Biochemist: This site on a helix-turn-helix domain-containing protein from Gammaproteobacteria mixes leucines with charged and polar groups. How can an antibody Fv cover the greasy parts while satisfying the polar ones?

The target sequence is MSNQESYLRLLSESGLTQAQSAELITAVTQRPCSVRTVRSWLADSTKPSARPCPDWAIAALTKGITELSNT

The starting Fv is VH: EVQLQQSGAELVKPGASVKLSCTASGFDITEINMHWVKQRPEKGLEWIGRIFAGLDIAKYDPKFQDKATITADTSSNTAYLQLSSLTSEDTAVYYCAGQTDEGFAYWGQGTTLTVSS VL: DIQMTQSPASLSASVGETVTITCRASGNVLNWVAWYQQKQGKSPQLLVYNAANLEDGVPSRFSGSGSGTQYSLKINSLQPEDFGSYYCQHSVGIRITFGGGTKLEIK

The predicted pose of the binder on its target:
Amino acid sequence: MSNQESYLRLLSESGLTQAQSAELITAVTQRPCSVRTVRSWLADSTKPSARPCPDWAIAALTKGITELSNT
Amino acid sequence: EVQLQQSGAELVKPGASVKLSCTASGFDITEINMHWVKQRPEKGLEWIGRIFAGLDIAKYDPKFQDKATITADTSSNTAYLQLSSLTSEDTAVYYCAGQTDEGFAYWGQGTTLTVSS
Amino acid sequence: DIQMTQSPASLSASVGETVTITCRASGNVLNWVAWYQQKQGKSPQLLVYNAANLEDGVPSRFSGSGSGTQYSLKINSLQPEDFGSYYCQHSVGIRITFGGGTKLEIK
């Protein structure tokens, strides 16, 4: 499963919007993550704005969702 | 120009099933969550569930888990709500809504369902 | 699961008055709170998102505020078109929860 597919699955299962996922990633990593960056990871690979979704984004989003569920 | 066009009013008997539709224009339903909301008079808005049509993943409020089935047909850009084993408690207006990063920004006009013997 | 307790359930006010509607969440909703207006016979319309951001086209007499578990919608200088029902909503987690609603009527 590609990281793009994994990211979309995490959003769908959790109910988070792309903007909310960027907020969680920012909180988990202490690194800025904008909704524009998330959109670039999810863009059709044929678009010039597309960027590969990195492994660390999947790990950070997964951690953020887990922490949100435990609070 | 975004629009959600819902199917017309339904009058059905108790025990039957009904399938309501919501067709989107101006955006692709695979890109966002599509939601269904029930409104009875005096009860306010109740969230039924959502579907992410891009992955065909549906989630429901536990109250509606055994009542509602949410599906989508991406080729027609249409989401569906099926309600089973209808009772008078299912008499309501049903809305579809599209979720953007801002919230439920797109709303259909509502479909009135009347369950009457 | 997080519940939203909205108050008051109904409110009578005159044109020109300022009113405040409140929502209390049973847990922290991370400012992921929206407010909707529903005029009689119409679909709901998004007014405020992320607790305090006005949706495009919404008059500036509307304002949202709050954090943690307490959120408010304020309407300054009520206009005739503002009468109707108002709902808060949170979107944290798998479930979406609406507040019970506030019916704002002309006095």
């Amino acid at each position: 499963m590609s990281n793009q597919e994994s990211y979309l699955r995490l959003l769908s299962e959790s109910g988070l919007t792309q903007a909310q996922s960027a907020e969680l990633i920012t909180a988990v990593t202490q690194r800025p993550c904008s909704v524009r960056t998330v959109r670039s990871w999810l863009a059709d690979s044929t678009k010039p704005s597309a960027r590969p979704c990195p492994d660390w984004a999947i790990a950070a989003l997964t951690k953020g969702i887990t922490e949100l569920s435990n609070t | 120009e975004v629009q959600l066009q819902q199917s017309g009013a339904e009058l059905v008997k108790p025990g039957a099933s009904v399938k309501l539709s919501c067709t989107a224009s101006g955006f692709d339903i695979t890109e966002i969550n599509m939601h269904w909301v029930k409104q009875r008079p005096e009860k306010g808005l109740e969230w039924i569930g959502r579907i992410f049509a891009g992955l065909d993943i549906a989630k429901y409020d536990p109250k509606f888990q055994d009542k509602a089935t949410i599906t989508a047909d991406t080729s027609s850009n249409t989401a569906y709500l099926q309600l089973s084993s209808l009772t008078s408690e299912d008499t309501a207006v049903y809305y579809c809504a599209g979720q953007t990063d801002e919230g439920f920004a797109y709303w259909g006009q509502g479909t009135t369902l009347t369950v009457s013997s | 699961d997080i519940q939203m307790t909205q108050s008051p359930a109904s409110l009578s006010a005159s044109v020109g008055e300022t009113v405040t509607i409140t929502c209390r969440a049973s847990g922290n909703v991370l400012n992921w709170v929206a407010w909707y207006q529903q005029k009689q016979g119409k679909s709901p319309q998004l007014l405020v998102y992320n607790a305090a951001n006005l949706e495009d086209g919404v008059p500036s007499r509307f304002s949202g505020s709050g954090s943690g578990t307490q959120y408010s919608l304020k309407i300054n200088s009520l206009q005739p078109e503002d009468f109707g029902s108002y709902y808060c909503q949170h979107s944290v987690g798998i479930r979406i929860t609406f507040g019970g609603g506030t019916k704002l009527e002309i006095k």

Structural biologist: Every structure and binding effect we discuss is computed, not measured. Numbering is sequential along each chain; H: and L: mark the binder's heavy and light chains, and unprefixed residues are the target's. Each mutant is made from and compared with the working design, the best so far.

Biochemist: In CDR-H2, H:Phe52 rests on Leu8 and Ser12, and H:Ile57 on Arg9, Ser12 and Glu13. Is the binder improved by H:F52H + H:I57K?

Structural biologist: It appears not; predicted binding worsens sharply. The histidine reaches only Ser12, and H:Lys59 loses its salt bridge to Glu13. The new lysine sits near Arg9, so charge repulsion may contribute.

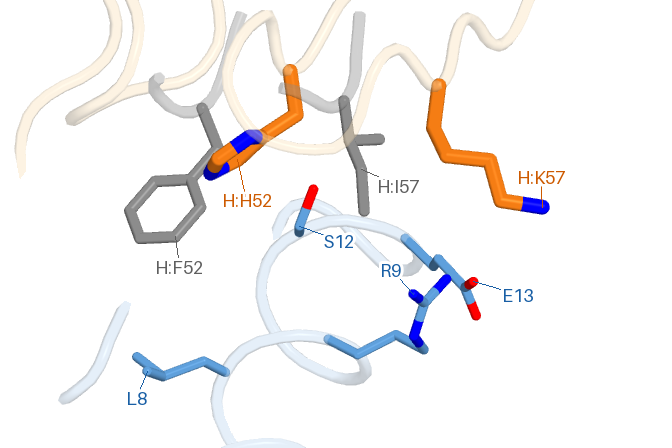
H:I57K and H:F52H beside Leu8, Arg9, Ser12 and Glu13, with old side chains gray, new ones orange and target residues blue. Here and below, any dashes link polar atoms that lie close in one sampled model; the text follows the consensus of the predictions, so the two can differ.

Biochemist: In CDR-L3, L:Ser91 hydrogen-bonds to Gln20, while L:Gly93 and L:Ile94 graze the area around Ser14. Is L:S91Y + L:G93N + L:I94Q an improvement or a regression?

Structural biologist: A predicted regression. The glutamine settles against Ser14 and the asparagine makes little contact. The tyrosine leans on Gln20 without hydrogen-bonding, perhaps a poor exchange beside a polar amide.

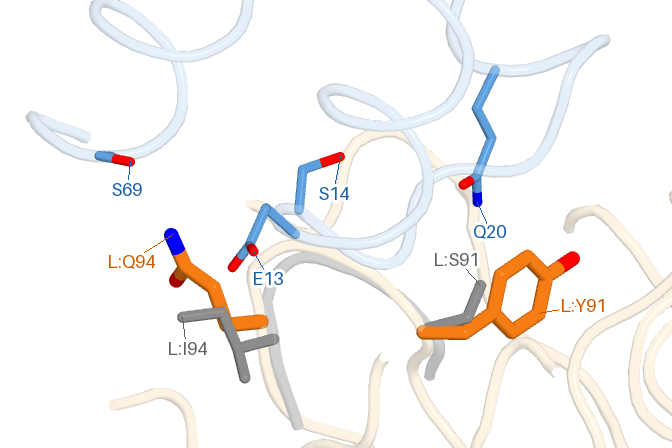
L:S91Y and L:I94Q near Glu13, Ser14 and Gln20.

Biochemist: H:Thr100 brushes Thr17. In CDR-L1, L:Leu30 touches Leu68, and L:Trp32 covers Leu16, Gln20, Glu23 and Leu24, hydrogen-bonding to Glu23. Could H:T100S + L:L30Y + L:W32L give a tighter hold?

Structural biologist: No, the modelled hold is looser. The tyrosine reaches Leu24 and Leu68, but L:Leu32 keeps only Gln20 and Glu23, and the Glu13 salt bridge goes. Leucine probably cannot replace the indole's broad face and NH donor.

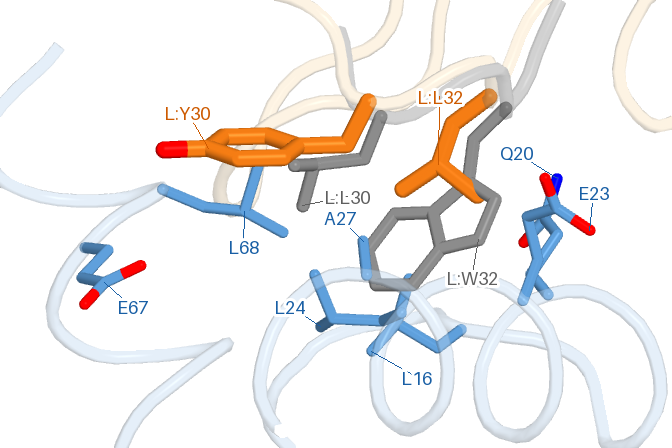
L:W32L and L:L30Y near Leu16, Glu23, Leu24 and Leu68, with the old binder laid onto the new pose.

Biochemist: H:Lys59 makes that salt bridge, L:Leu30 meets Leu68, and L:Ile94 skims Glu13 and Ser14. With H:K59E + L:L30Y + L:I94L, would binding suffer?

Structural biologist: Yes, it is expected to suffer. The tyrosine hydrogen-bonds to Thr71 and the leucine contacts Ser14, but the glutamate hardly engages. Facing Glu13 with another acid plausibly outweighs those gains.

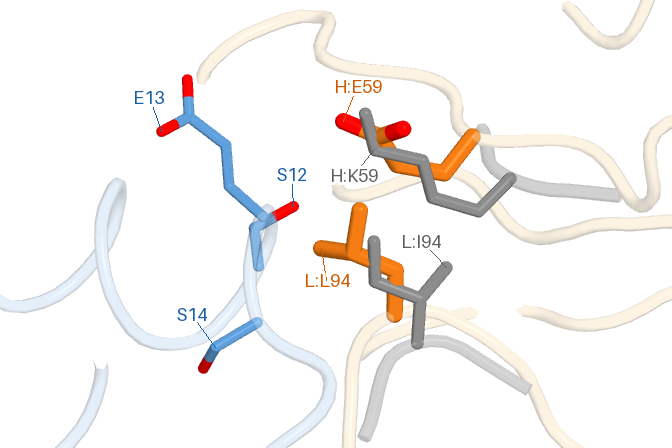
H:K59E and L:I94L beside Ser12, Glu13 and Ser14.

Biochemist: H:Leu55 lies on Leu8 and Arg9, L:Trp32 spans Leu16 and Leu24, and L:Ile94 is peripheral. Is H:L55I + L:W32E + L:I94A enhancing, neutral or detrimental?

Structural biologist: Strongly detrimental, by prediction. No reliable pose emerges, so there are no contacts to read. I suspect the glutamate, which would put negative charge among leucines and beside Glu23.

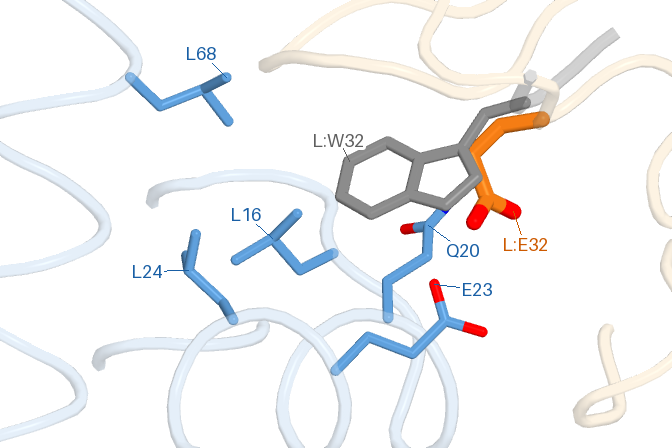
L:W32E with Leu16, Gln20, Glu23 and Leu24.

Biochemist: In CDR-H3, H:Asp101 hydrogen-bonds to Thr17 and the backbone of Gln18 and Ala19, and pairs with Arg39. H:Ile57 lies along Arg9 to Glu13, and L:Val92 touches Leu68. Does H:I57L + H:D101L + L:V92A improve the binder?

Structural biologist: It appears not; computed binding is far worse, and the placement is uncertain. Leucine can make none of the aspartate's polar bonds, a likely cause, though three residues change together.

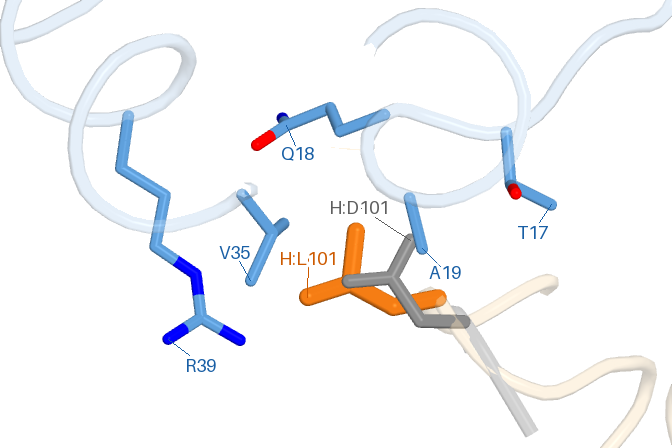
H:D101L near Thr17, Gln18, Ala19 and Arg39.

Biochemist: Starting again from that aspartate network, with L:Gly93 just brushing Ser14 and Gly15, is H:D101I + L:G93H an improvement or a regression?

Structural biologist: A large predicted regression, again without a trustworthy pose. Backbone NH groups at the start of a helix favor an acceptor such as carboxylate, and isoleucine would leave them unsatisfied.

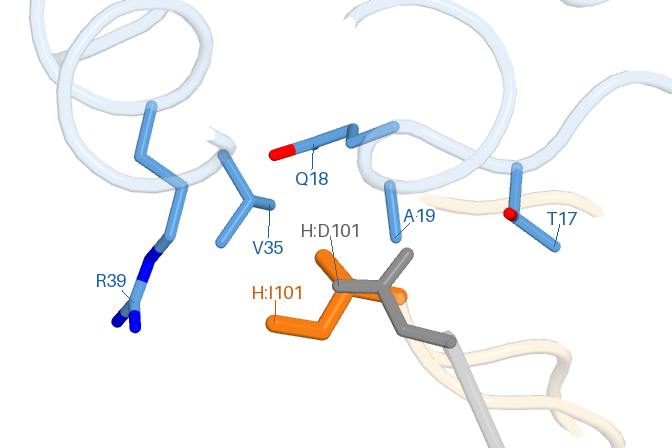
H:D101I near Thr17, Gln18, Ala19 and Arg39.

Biochemist: H:Phe52 contacts Leu8 and Ser12, and L:Val92 only Leu68. Could H:F52H + L:V92R tighten the hold?

Structural biologist: Yes, the predicted hold is tighter, and this becomes the working design. The histidine only grazes Ser12, but the arginine keeps the Leu68 contact and hydrogen-bonds to its backbone and to Thr71. A long donor seems suited to the oxygens at this helix end, although the two mutations aren't separated.

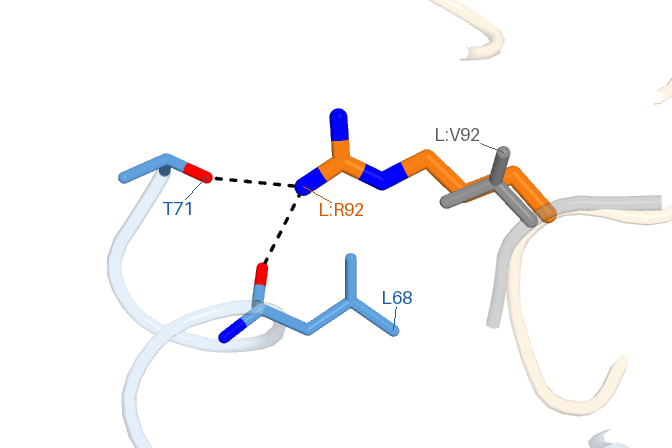
L:V92R beside Leu68 and Thr71.

Biochemist: H:Ala58 and H:Phe104 make no lasting target contact, and L:Ile94 now rests on Ser14. Would binding suffer with H:A58T + H:F104L + L:I94V?

Structural biologist: No, it is predicted to improve, so all three carry forward. The new heavy-chain residues stay off the target, and the valine scarcely meets it. Elsewhere, the H:Leu55 backbone hydrogen-bonds to Arg9, and H:Ile57 regains a contact with Arg9 lost in the previous step. The loops may settle differently, but the contacts don't identify the responsible mutation.

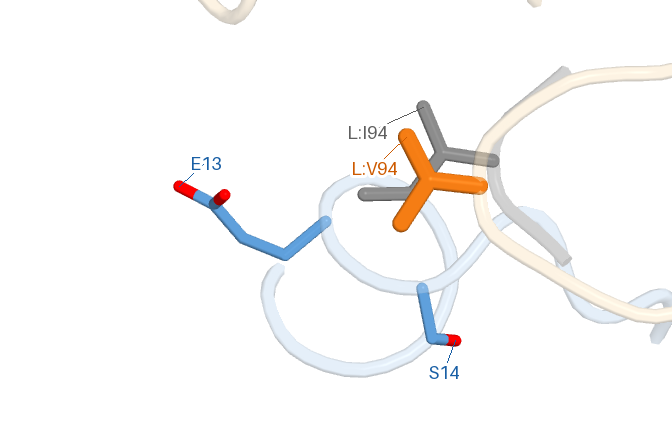
L:I94V beside Glu13 and Ser14.

Biochemist: L:Arg92 bonds to Leu68 and Thr71, while L:Val94 skims Glu13 and Ser14. How would you classify L:R92L + L:V94P?

Structural biologist: Highly detrimental in the model. Leucine still touches Leu68 but makes neither hydrogen bond, and H:Asp101 loses its bonds to the target backbone. Nonpolar contact at L:92 seems insufficient, though the marginally contacting proline could also distort the loop.

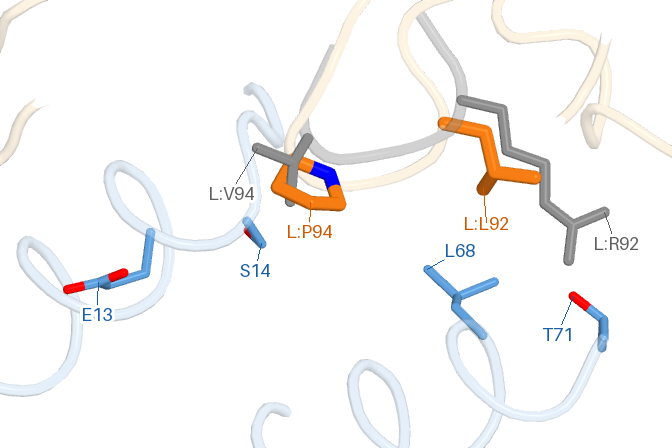
L:R92L and L:V94P with Glu13, Ser14, Leu68 and Thr71.

Biochemist: H:Leu55 sits on Leu8 and Arg9, L:Arg92 holds Leu68 and Thr71, and L:Gly93 grazes Ser14 and Gly15. Is the binder improved by H:L55Y + L:R92H + L:G93F?

Structural biologist: Apparently not; predicted binding falls steeply. The tyrosine bonds to the Glu5 backbone and the phenylalanine meets Ser69, but the Arg9 hydrogen bond goes and H:Ile57 loses Arg9 and Ser12. Histidine barely reaches Leu68 and Thr71, perhaps being too short.

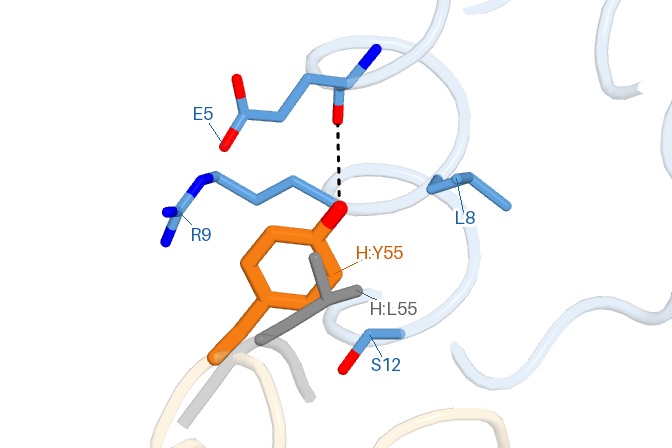
H:L55Y near Glu5, Leu8, Arg9 and Ser12.

Biochemist: H:Ile57 covers Arg9, Ser12 and Glu13, H:Gln99 brushes Gly15 and Thr17, and H:Asp101 engages Gln18, Ala19 and Arg39. Is H:I57N + H:Q99N + H:D101V an improvement or a regression?

Structural biologist: A severe computed regression, with no dependable pose. Every nonpolar replacement of H:Asp101 has gone this way, which implicates the missing carboxylate, although other mutations always accompany it.

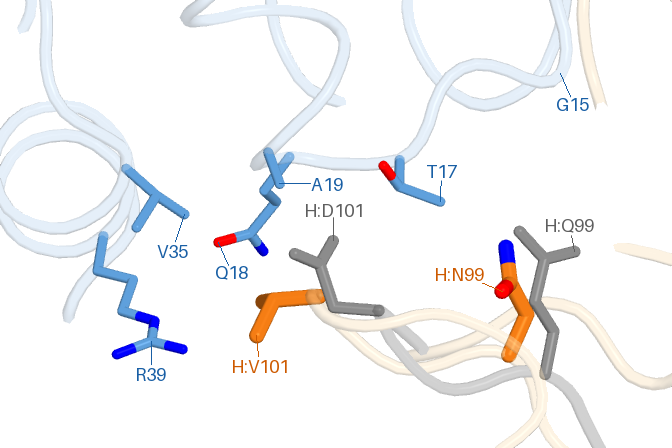
H:D101V and H:Q99N near Thr17, Gln18, Ala19 and Arg39.

Biochemist: H:Asn33 in CDR-H1 grazes Ser12, H:Ile57 spans Arg9 to Glu13, and L:Ser91 bonds to Gln20. Could H:N33D + H:I57V + L:S91D tighten the hold?

Structural biologist: No, a looser hold is predicted. L:Asp91 keeps the Gln20 bond, but the valine falls short of Arg9 and L:Trp32 loses Leu24. Thinner packing may be responsible, as may the cost of partly burying two new acids.

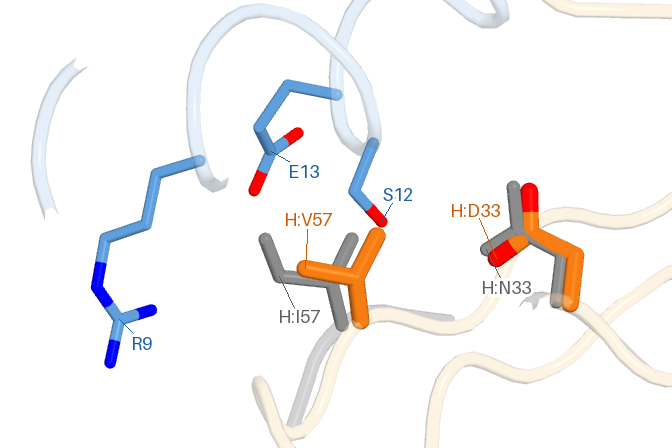
H:I57V and H:N33D near Arg9, Ser12 and Glu13.

Biochemist: H:Arg50 hydrogen-bonds to the Ser12 backbone, and L:Arg92 to Leu68 and Thr71. Would binding suffer with H:R50Y + L:R92Q?

Structural biologist: Yes, heavily, the prediction says. The tyrosine bonds to the backbone of both Ser12 and Gly15, yet glutamine merely touches Leu68, and L:Ser91 loses its Gln20 bond. As with leucine and histidine, the missing L:Arg92 hydrogen bonds are a plausible cause.

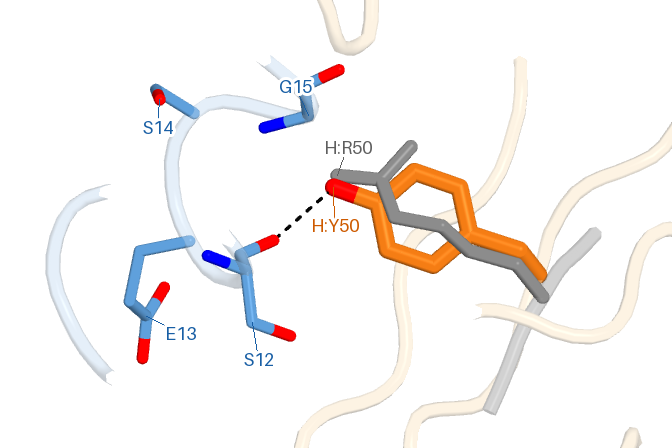
H:R50Y beside Ser12, Glu13, Ser14 and Gly15.

Biochemist: H:Arg50 holds the Ser12 backbone, and H:Leu55 lies against Leu8 and Arg9. Is H:R50K + H:L55R enhancing, neutral or detrimental?

Structural biologist: Markedly detrimental, as computed. Lysine finds no stable contact, the new arginine keeps only Leu8, and H:His52 and H:Ile57 lose contacts too. Shorter reach at H:50 and positive charge near Arg9 may together dislodge CDR-H2.

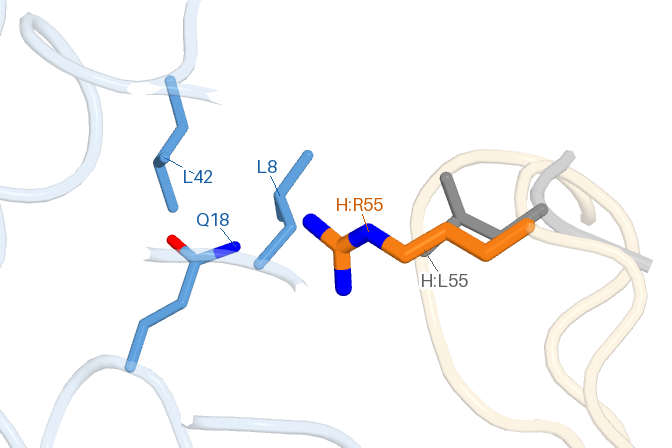
H:L55R with Leu8, Gln18 and Leu42, the old binder laid onto the new pose.

Biochemist: H:Asp101 ties the Gln18 and Ala19 backbone to Arg39, L:Leu30 now only brushes Glu23 and Leu68, and L:Ser91 bonds to Gln20. Does H:D101E + L:L30Y + L:S91I improve the binder?

Structural biologist: It appears not; modelled binding worsens. Glutamate keeps the backbone bonds but misses Arg39, the tyrosine meets Leu68, and isoleucine trades the Gln20 bond for contact with Gly15. The pose survives, suggesting that the acid matters and that aspartate's length fits better.

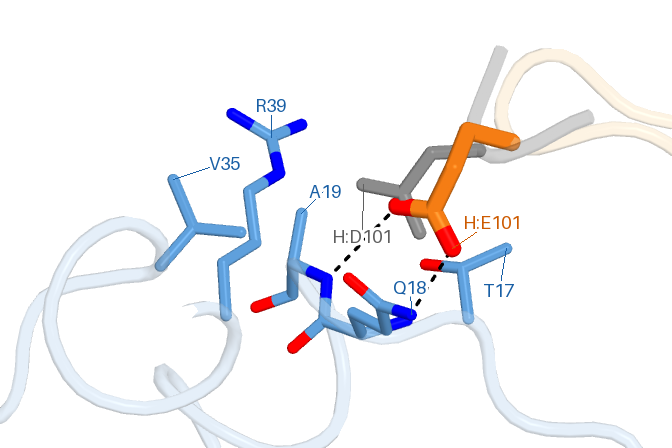
H:D101E near Thr17, Gln18, Ala19 and Arg39.

Biochemist: Which design is best overall?

Structural biologist: The one carrying H:F52H + H:A58T + H:F104L + L:V92R + L:I94V. Its predicted binding is far better than the start's, with a confidently modelled interface.

Its sequence is VH: EVQLQQSGAELVKPGASVKLSCTASGFDITEINMHWVKQRPEKGLEWIGRIHAGLDITKYDPKFQDKATITADTSSNTAYLQLSSLTSEDTAVYYCAGQTDEGLAYWGQGTTLTVSS VL: DIQMTQSPASLSASVGETVTITCRASGNVLNWVAWYQQKQGKSPQLLVYNAANLEDGVPSRFSGSGSGTQYSLKINSLQPEDFGSYYCQHSRGVRITFGGGTKLEIK

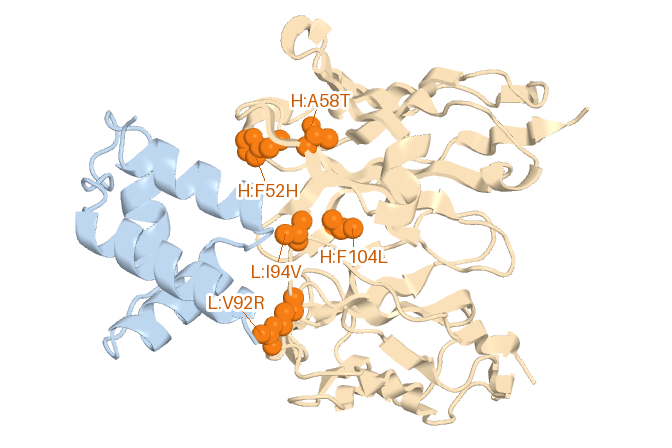
The final complex, with the target pale blue, the binder pale orange and side chains that differ from the start as orange spheres.

Biochemist: So what does this target want from a binder?

Structural biologist: The predictions favor polar anchors matched in length and charge: aspartate at H:101 for the Gln18 and Ala19 backbone and Arg39, and arginine at L:92 for Leu68 and Thr71. They also favor arginine at H:50 for the Ser12 backbone, lysine at H:59 for Glu13, and a small hydrogen-bonding serine at L:91 for Gln20. For packing, they favor tryptophan at L:32 across Leu16, Leu24 and Leu68, bonded to Glu23, with H:Leu55 and H:Ile57 along the helix from Leu8 to Glu13.

They disfavor nonpolar residues at H:101, shorter side chains at L:92, bulk at L:91, positive charge beside Arg9, and acids facing Glu13 or Glu23. Since mutations always come in groups, each preference remains an inference.